Designing a small binder for a rosid WLM domain-containing protein

How does one small protein satisfy a strand edge that offers backbone hydrogen bonds, a greasy patch of phenylalanine and leucine, and a more polar surface rich in histidine? That is the problem posed by this site on a WLM domain-containing protein from rosids. Every structure and every effect on binding described here is computed, not measured.

The target's sequence is: MFWKIKVLKRKPGEKEAKKISEKIAKQVQPIMPKHKWRFKLLSEFYSNNPAFLGLTVGAGIHVKLRLRRPNRDWDFYPFDQVLDPMLHELCHNAHGPHNASFYKLWDELRKVHFHSFR

The starting binder, 72 residues long, is: QEEEEEFSPEELARLNRLAAKLAAFVIAEFGAEKVDDMEFGRKEGLPLITFFFRAERSDGSLSEPRSVTARV

Folding the sequences together gives this model.
């Protein structure tokens, strides 16, 4: 699976935004074939409402992720705080509702990807 | 686990008020014809709301399914 990556060009730090996006795509690549997930585009999400973290189009064909803290275009979230919403969107591709299977998969993906101190 | 904790009646009331407000934003900002469904979630103690919808195109047709998630 390949991601095409697009980031916001009119904002400062375009190279950092792309670096983060590429790292996300690389991190999730090994699990994509196992779940038969087919994603073509990863792009940077922007919304005037800071509560929204990202958007998914189709069954995960296009995922948009917020990379920067609201109202602080130069202040990128720590990688783990971007990765976790990405994993959440992947779980919606497998399980629409937030049911027990959804949370089980999300937790399993977090353990694999974070090497968490949990 | 922290993820299986249910919401108190007070939290549900707050989440439902926020969801109604945010649903209007989803329609206006993301072009949703309507909100088809929404799901409350929790991660690391913080509430999440996911909205499921289809965008309405200029010809009146509906897009593929979409979702947006808010942390509230």
């Amino acid at each position: 699976m390949f991601w095409k990556i697009k980031v916001l060009k009119r904002k400062p730090g375009e190279k950092e935004a792309k670096k983060i996006s590429e790292k996300i795509a690389k991190q999730v690549q090994p699990i994509m074939p196992k779940h038969k997930w087919r994603f073509k585009l990863l792009s940077e999400f922007y919304s005037n409402n800071p509560a929204f973290l990202g958007l998914t189009v189709g069954a995960g064909i296009h995922v948009k992720l917020r990379l920067r803290r609201p109202n602080r275009d130069w202040d990128f979230y720590p990688f783990d705080q971007v990765l976790d919403p990405m994993l959440h969107e992947l779980c919606h591709n497998a399980h629409g509702p937030h049911n027990a299977s959804f949370y089980k998969l999300w937790d399993e993906l977090r353990k694999v990807h974070f090497h968490s101190f949990r | 686990q922290e993820e299986e904790e249910e919401f108190s009646p007070e939290e549900l009331a707050r989440l439902n008020r926020l969801a109604a407000k945010l649903a209007a934003f989803v329609i206006a900002e993301f072009g949703a014809e309507k909100v088809d469904d929404m799901e409350f979630g929790r991660k690391e103690g913080l509430p999440l709301i996911t909205f499921f919808f289809r965008a309405e195109r200029s010809d009146g047709s509906l897009s593929e399914p979409r979702s947006v998630t808010a942390r509230v």

At the outset, the binder's third strand and the loop before it pair with the target's backbone between Ala51 and Gly58. Its first helix covers target Phe52, and its other strands reach toward target His92, His98 and Trp106. Each round makes one or more swaps in the parent, the best design so far.

1. Is Phe30→Tyr/Arg66→Gln beneficial, detrimental or neutral? Neutral, by prediction, so the parent stays. Binder Phe30 rests against target Phe45, Phe52 and Leu55, whereas tyrosine keeps only Leu55. Glutamine at 66 touches target Val57 as arginine does. The pair is tolerated despite the thinner aromatic contact.

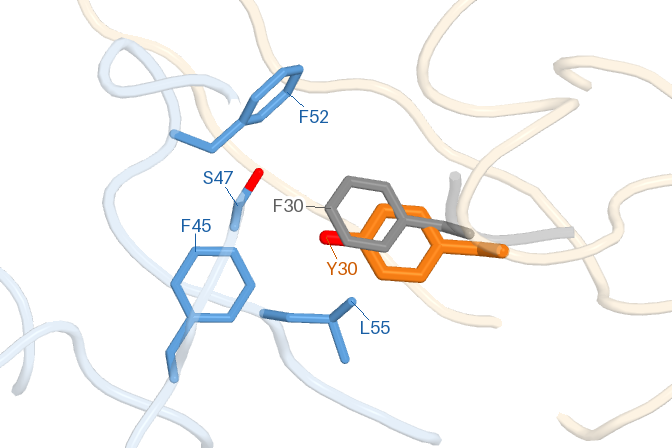
Phe30→Tyr is shown with the old side chain gray, the new one orange, and target Phe45, Ser47, Phe52 and Leu55 blue. Dashes in these pictures mark polar contacts in a single prediction; the text counts only contacts that most of the models share.

2. Does Glu39→Tyr/Arg71→Tyr strengthen binding? No, predicted binding is far weaker, and both swaps are dropped. In the parent, Glu39 lies against target Pro97 and His98, while Arg71 bonds to the backbone of target Ala51 and touches Leu53. The variant cannot be placed reliably on the target, so neither tyrosine can be singled out.

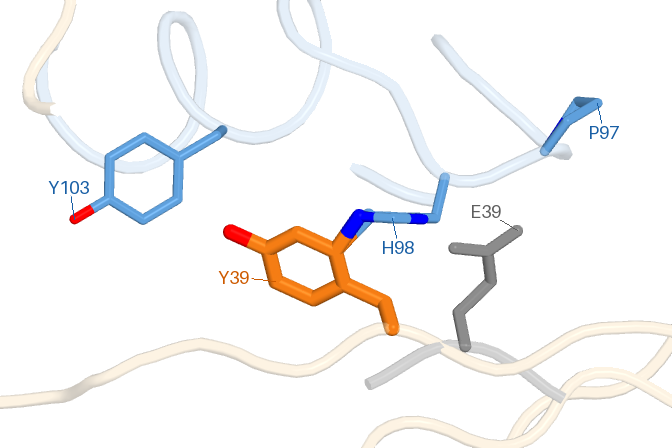
Glu39→Tyr appears beside target Pro97, His98 and Tyr103.

3. Does Ala70→Val do anything to binding at all? Yes, it greatly weakens modelled binding and is discarded. Binder Ala70, in the third strand, fits against target Ala51 and Phe52. Valine yields no dependable complex, which suggests there is room for little more than a methyl group.

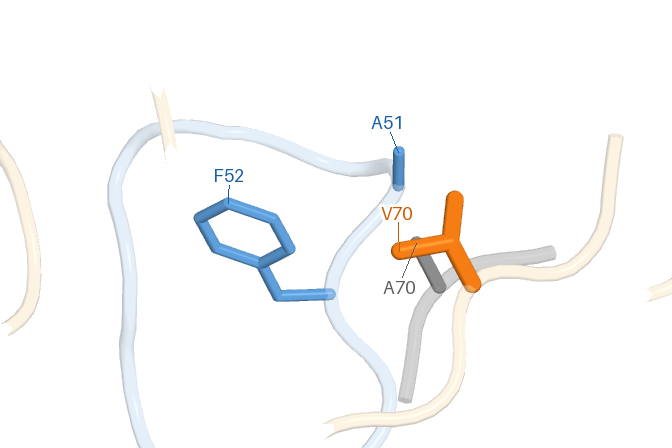
Ala70→Val is drawn with target Ala51 and Phe52.

4. Does Arg66→Met favour or disfavour binding? The prediction favours it, and this becomes the parent. Arginine touches target Val57, while methionine reaches Leu55 as well. A flexible, uncharged chain plausibly suits this hydrophobic stretch of strand, even though binder Phe30 loses contact with target Phe52.

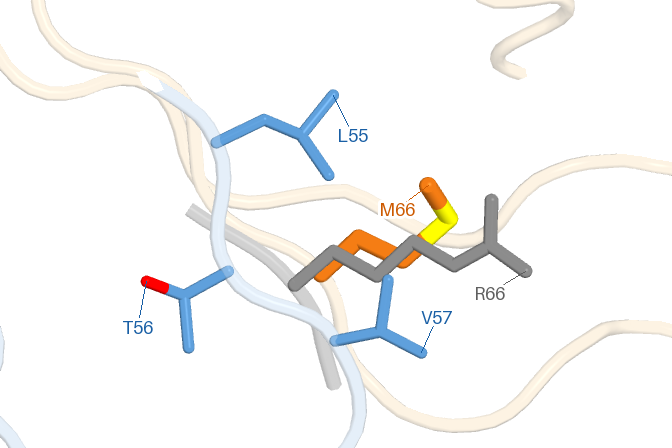
Arg66→Met is seen alongside target Leu55, Thr56 and Val57.

5. Which is expected to bind more tightly, Glu39→Arg/Ser67→Ile or the parent? The variant, so both swaps carry forward. Arginine keeps glutamate's contact with target Pro97. Isoleucine preserves the backbone bond to target Thr56 and adds packing against His92, which binder Phe52 now meets too. Covering that histidine may help, as may the reversed charge at 39, but the swaps arrive together.

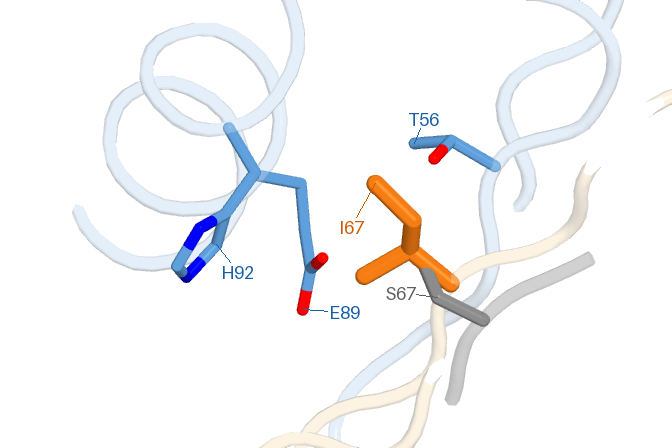
Ser67→Ile is shown among target Thr56, Glu89 and His92.

6. How does Glu4→Pro/Phe52→His change binding? It leaves computed binding about as it is, and the parent stands. Proline settles against target Asn99, which glutamate only grazes. Histidine gives up binder Phe52's contacts with target His92 and Gly96, while binder Glu29 gains a hydrogen bond to target Ser47. Gains and losses may cancel.

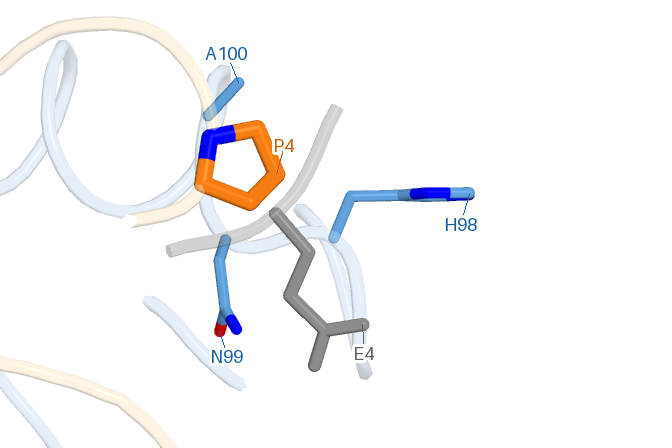
Glu4→Pro appears with target His98, Asn99 and Ala100.

7. Would you call Phe53→Asn/Met66→Phe helpful, harmful or neutral? Very harmful in the prediction, so it is set aside. In the parent, Met66 lies across target Leu55 and Val57, and Phe53 just brushes that leucine. No trustworthy arrangement emerges for the variant. A rigid ring may fit poorly at 66, or asparagine may unsettle the binder's second strand.

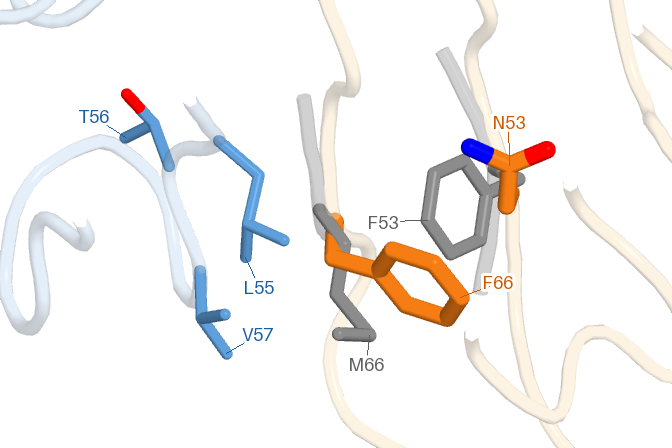
Phe53→Asn/Met66→Phe is drawn near target Leu55, Thr56 and Val57.

8. Is binding any stronger with Phe52→Asn/Ala70→Asn? No, it is predicted to be much weaker, and the parent remains. Polar amides replace a ring that meets target His92 and Gly96 and a methyl that meets target Ala51 and Phe52, leaving the docking uncertain. Round 3 makes position 70 the likelier culprit, though this pair cannot prove it.

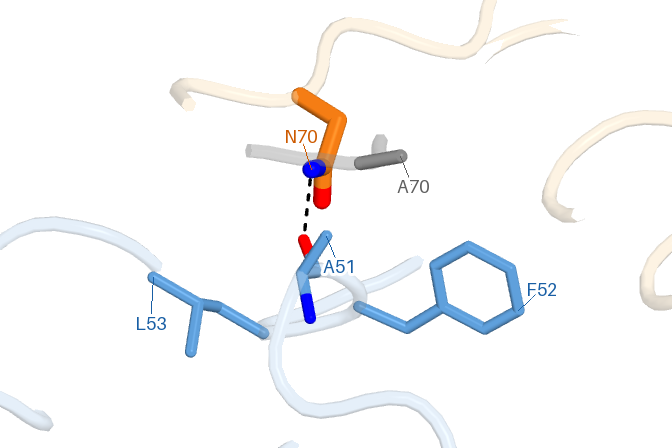
Ala70→Asn is shown beside target Ala51, Phe52 and Leu53.

9. Does Phe52→Tyr/Ile67→Tyr make any difference? Yes, it weakens modelled binding and is not kept. Binder Tyr52 trades packing on target His92 and Gly96 for hydrogen bonds to them. Tyr67 retains isoleucine's contacts and adds bonds to the backbone of target Glu89 and Asn93. These contacts do not explain the loss, though burying hydroxyl groups can cost more than their bonds repay.

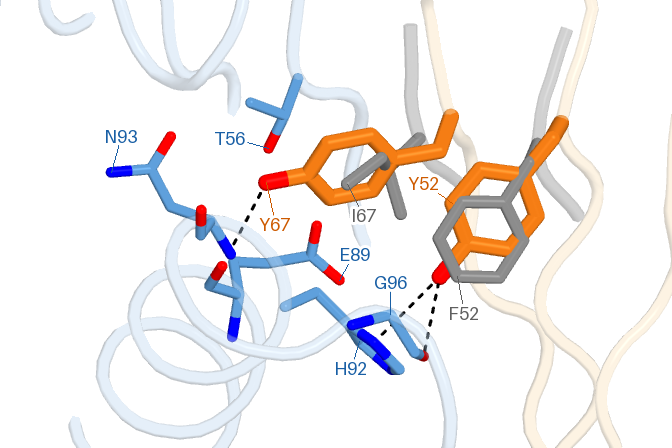
Phe52→Tyr/Ile67→Tyr appears with target Thr56, Glu89, His92, Asn93 and Gly96.

10. Does Phe40→Tyr work for binding or against it? Neither, as computed, and the parent is unchanged. Binder Phe40 bonds through its backbone to target His98, which tyrosine hardly reaches. Binder Lys43 gains contact with target Asp84, perhaps in compensation.

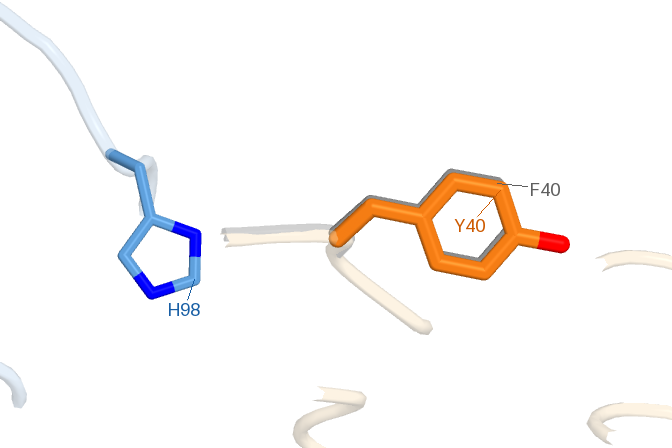
Phe40→Tyr is drawn next to target His98.

11. Between Ala70→Arg and the parent, which should bind more tightly? The prediction prefers the parent by far, so it stays. A long, charged chain replaces the methyl tucked against target Ala51 and Phe52, and no reliable complex results. As with valine, crowding is the natural inference.

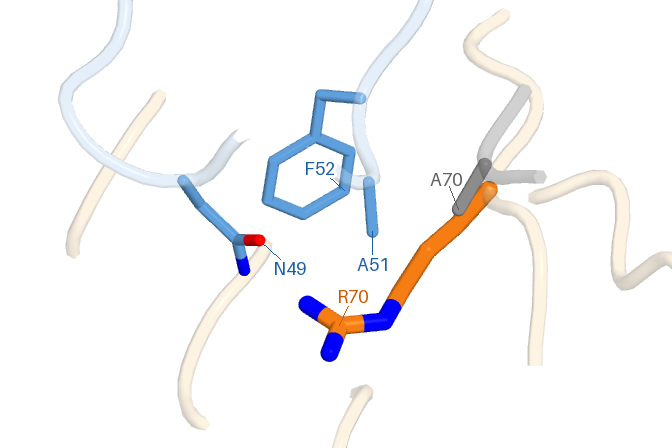
Ala70→Arg is seen with target Asn49, Ala51 and Phe52.

12. What does Ile67→Ala do to binding? It leaves predicted binding much the same, and isoleucine is retained. Alanine loses the packing against target His92 but keeps the backbone bond to Thr56. That packing therefore looks dispensable, a reason not to credit it with the gain in round 5.

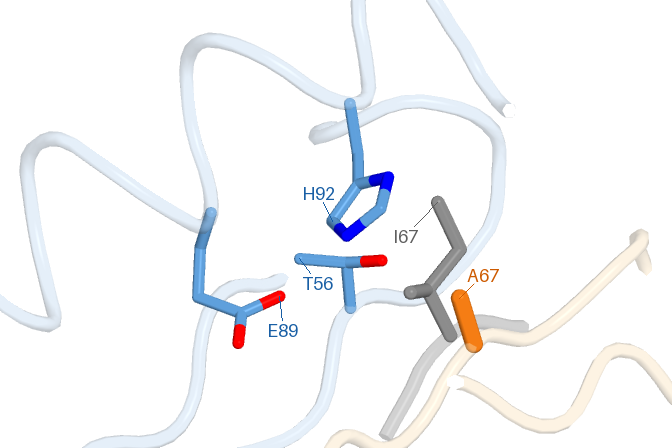
Ile67→Ala is shown near target Thr56, Glu89 and His92.

13. Is Gly41→Ala/Val68→Leu a gain, a loss or neither? A predicted gain, and it becomes the parent. Alanine rests on target His98, which glycine scarcely touches. Leucine, like valine, meets target Phe52 and Leu55, while binder Glu29 and Phe53 pick up target Ser47 and Leu55, respectively. Slightly larger nonpolar groups may fill the interface better, though either swap could be responsible.

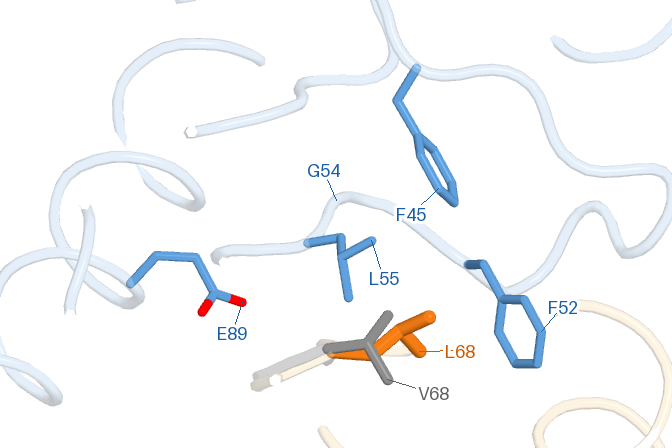
Val68→Leu appears among target Phe45, Phe52, Gly54, Leu55 and Glu89.

14. Does Leu22→Lys/Val26→Ala/Phe52→Tyr/Leu68→Val tighten binding? No, computed binding falls sharply, and all four are dropped. Binder position 22 moves from target Phe52 to Ala51, while the smaller residues at 26 and 68 still touch that ring. Binder Tyr52 only skims target His92, where phenylalanine packs. Thinner hydrophobic cover may be to blame, and a new salt bridge from binder Lys43 to target Asp84 does not rescue the design.

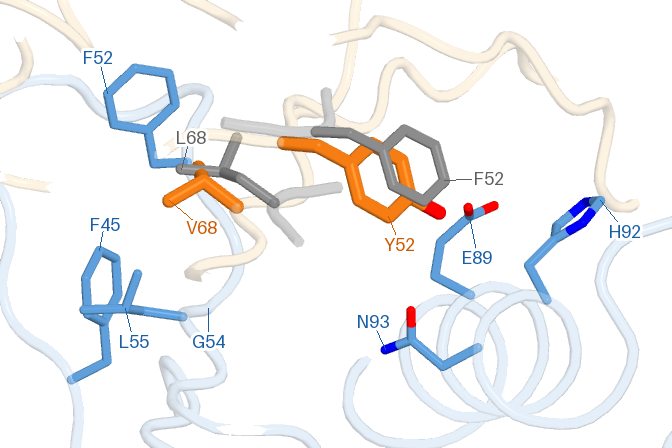
Phe52→Tyr/Leu68→Val is drawn with target residues including Phe45, Phe52, Leu55 and His92.

15. Does Ala70→Arg affect binding in the present parent? Yes, it severely weakens predicted binding and is rejected. With arginine in place of the alanine beside target Ala51, the binder again finds no convincing placement. The swaps at 41 and 68 apparently open no extra room.

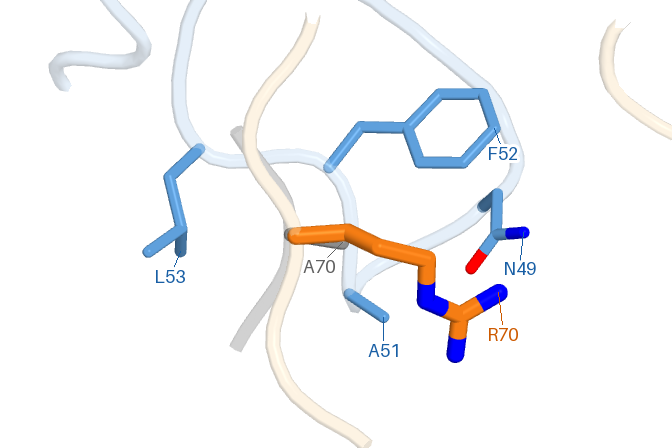
Ala70→Arg is shown with target Asn49, Ala51, Phe52 and Leu53.

16. Is binding favoured or disfavoured by Gln1→Met/Val26→Ala/Arg39→Glu/Thr50→Val? Strongly disfavoured in the model, so the parent stands. Alanine loses valine's contact with target Phe52, and binder Val50 keeps target His92 but not His88. Binder Met1 merely grazes the target, while Glu39 gains hydrogen bonds to target His98. The whole binder shifts, obscuring the cause, though Val26→Ala also features in the large loss of round 14.

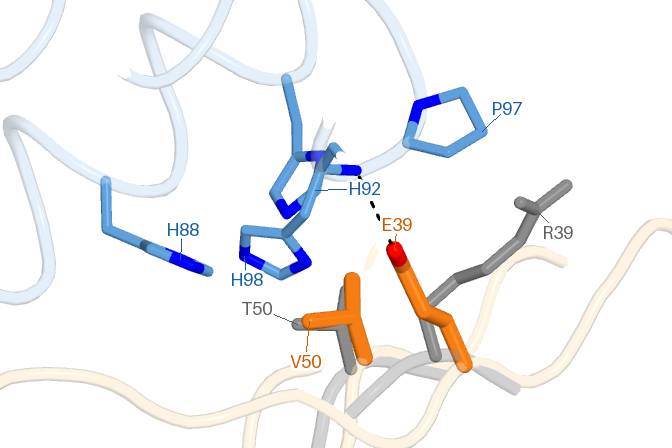
Arg39→Glu/Thr50→Val appears beside target His88, His92, Pro97 and His98.

17. Which is modelled to bind more tightly, Ala24→Arg/Lys34→Arg/Lys43→Leu/Leu48→Tyr or the parent? The variant, and all four swaps are kept. Binder Lys43 touches target Trp106 but sits near the like charge of target Arg110. Leucine removes that charge, keeps Trp106 and adds target His88. Binder position 48 leaves Trp106 for target Leu53 and Pro85. Positions 24 and 34 make no lasting target contact before or after, so relieved repulsion and new packing are likelier explanations, though neither is isolated.

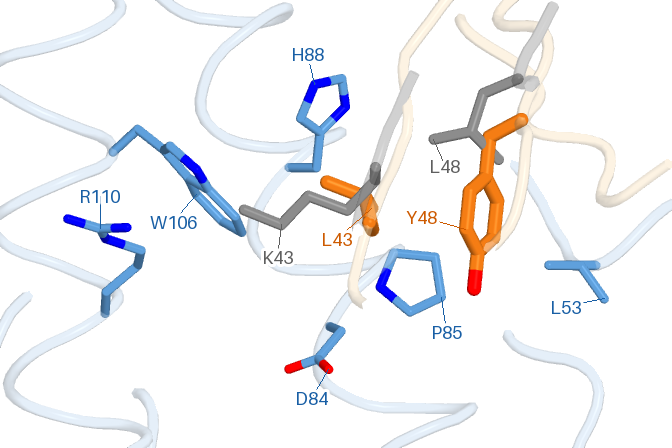
Lys43→Leu/Leu48→Tyr is drawn with target Leu53, Asp84, Pro85, His88, Trp106 and Arg110.

The design from round 17 is the best overall, predicted to bind far better than the start: QEEEEEFSPEELARLNRLAAKLARFVIAEFGAERVDDMRFARLEGLPYITFFFRAERSDGSLSEPMILTARV

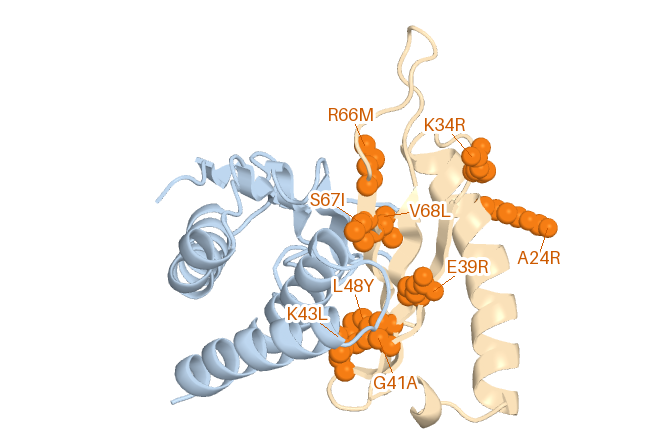
The whole final complex shows the target pale blue, the binder pale orange, and side chains that differ from the start as orange spheres.

So what does this target want? The predictions favour a paired strand, with binder positions 65, 67, 69 and 71 bonding to the target's backbone between Ala51 and Gly58. They favour hydrophobic cover over target Phe52, Leu55 and Val57, supplied by binder Leu22, Phe25, Val26, Phe30, Met66 and Leu68. Binder position 70 does best as alanine, since every design with something larger there fares far worse, while 67 accepts alanine or isoleucine.

Against the target's helices, the favoured combination has binder Arg39, Thr50 and Phe52 at target His92, nonpolar Ala41 and Leu43 at target His88, and Tyr48 at target Pro85. The predictions argue against bulk at 70 and, less directly, against thinning the cover on target Phe52 or placing a positive charge near target Arg110. They also give no reason to trade packing for hydrogen bonds around target His92.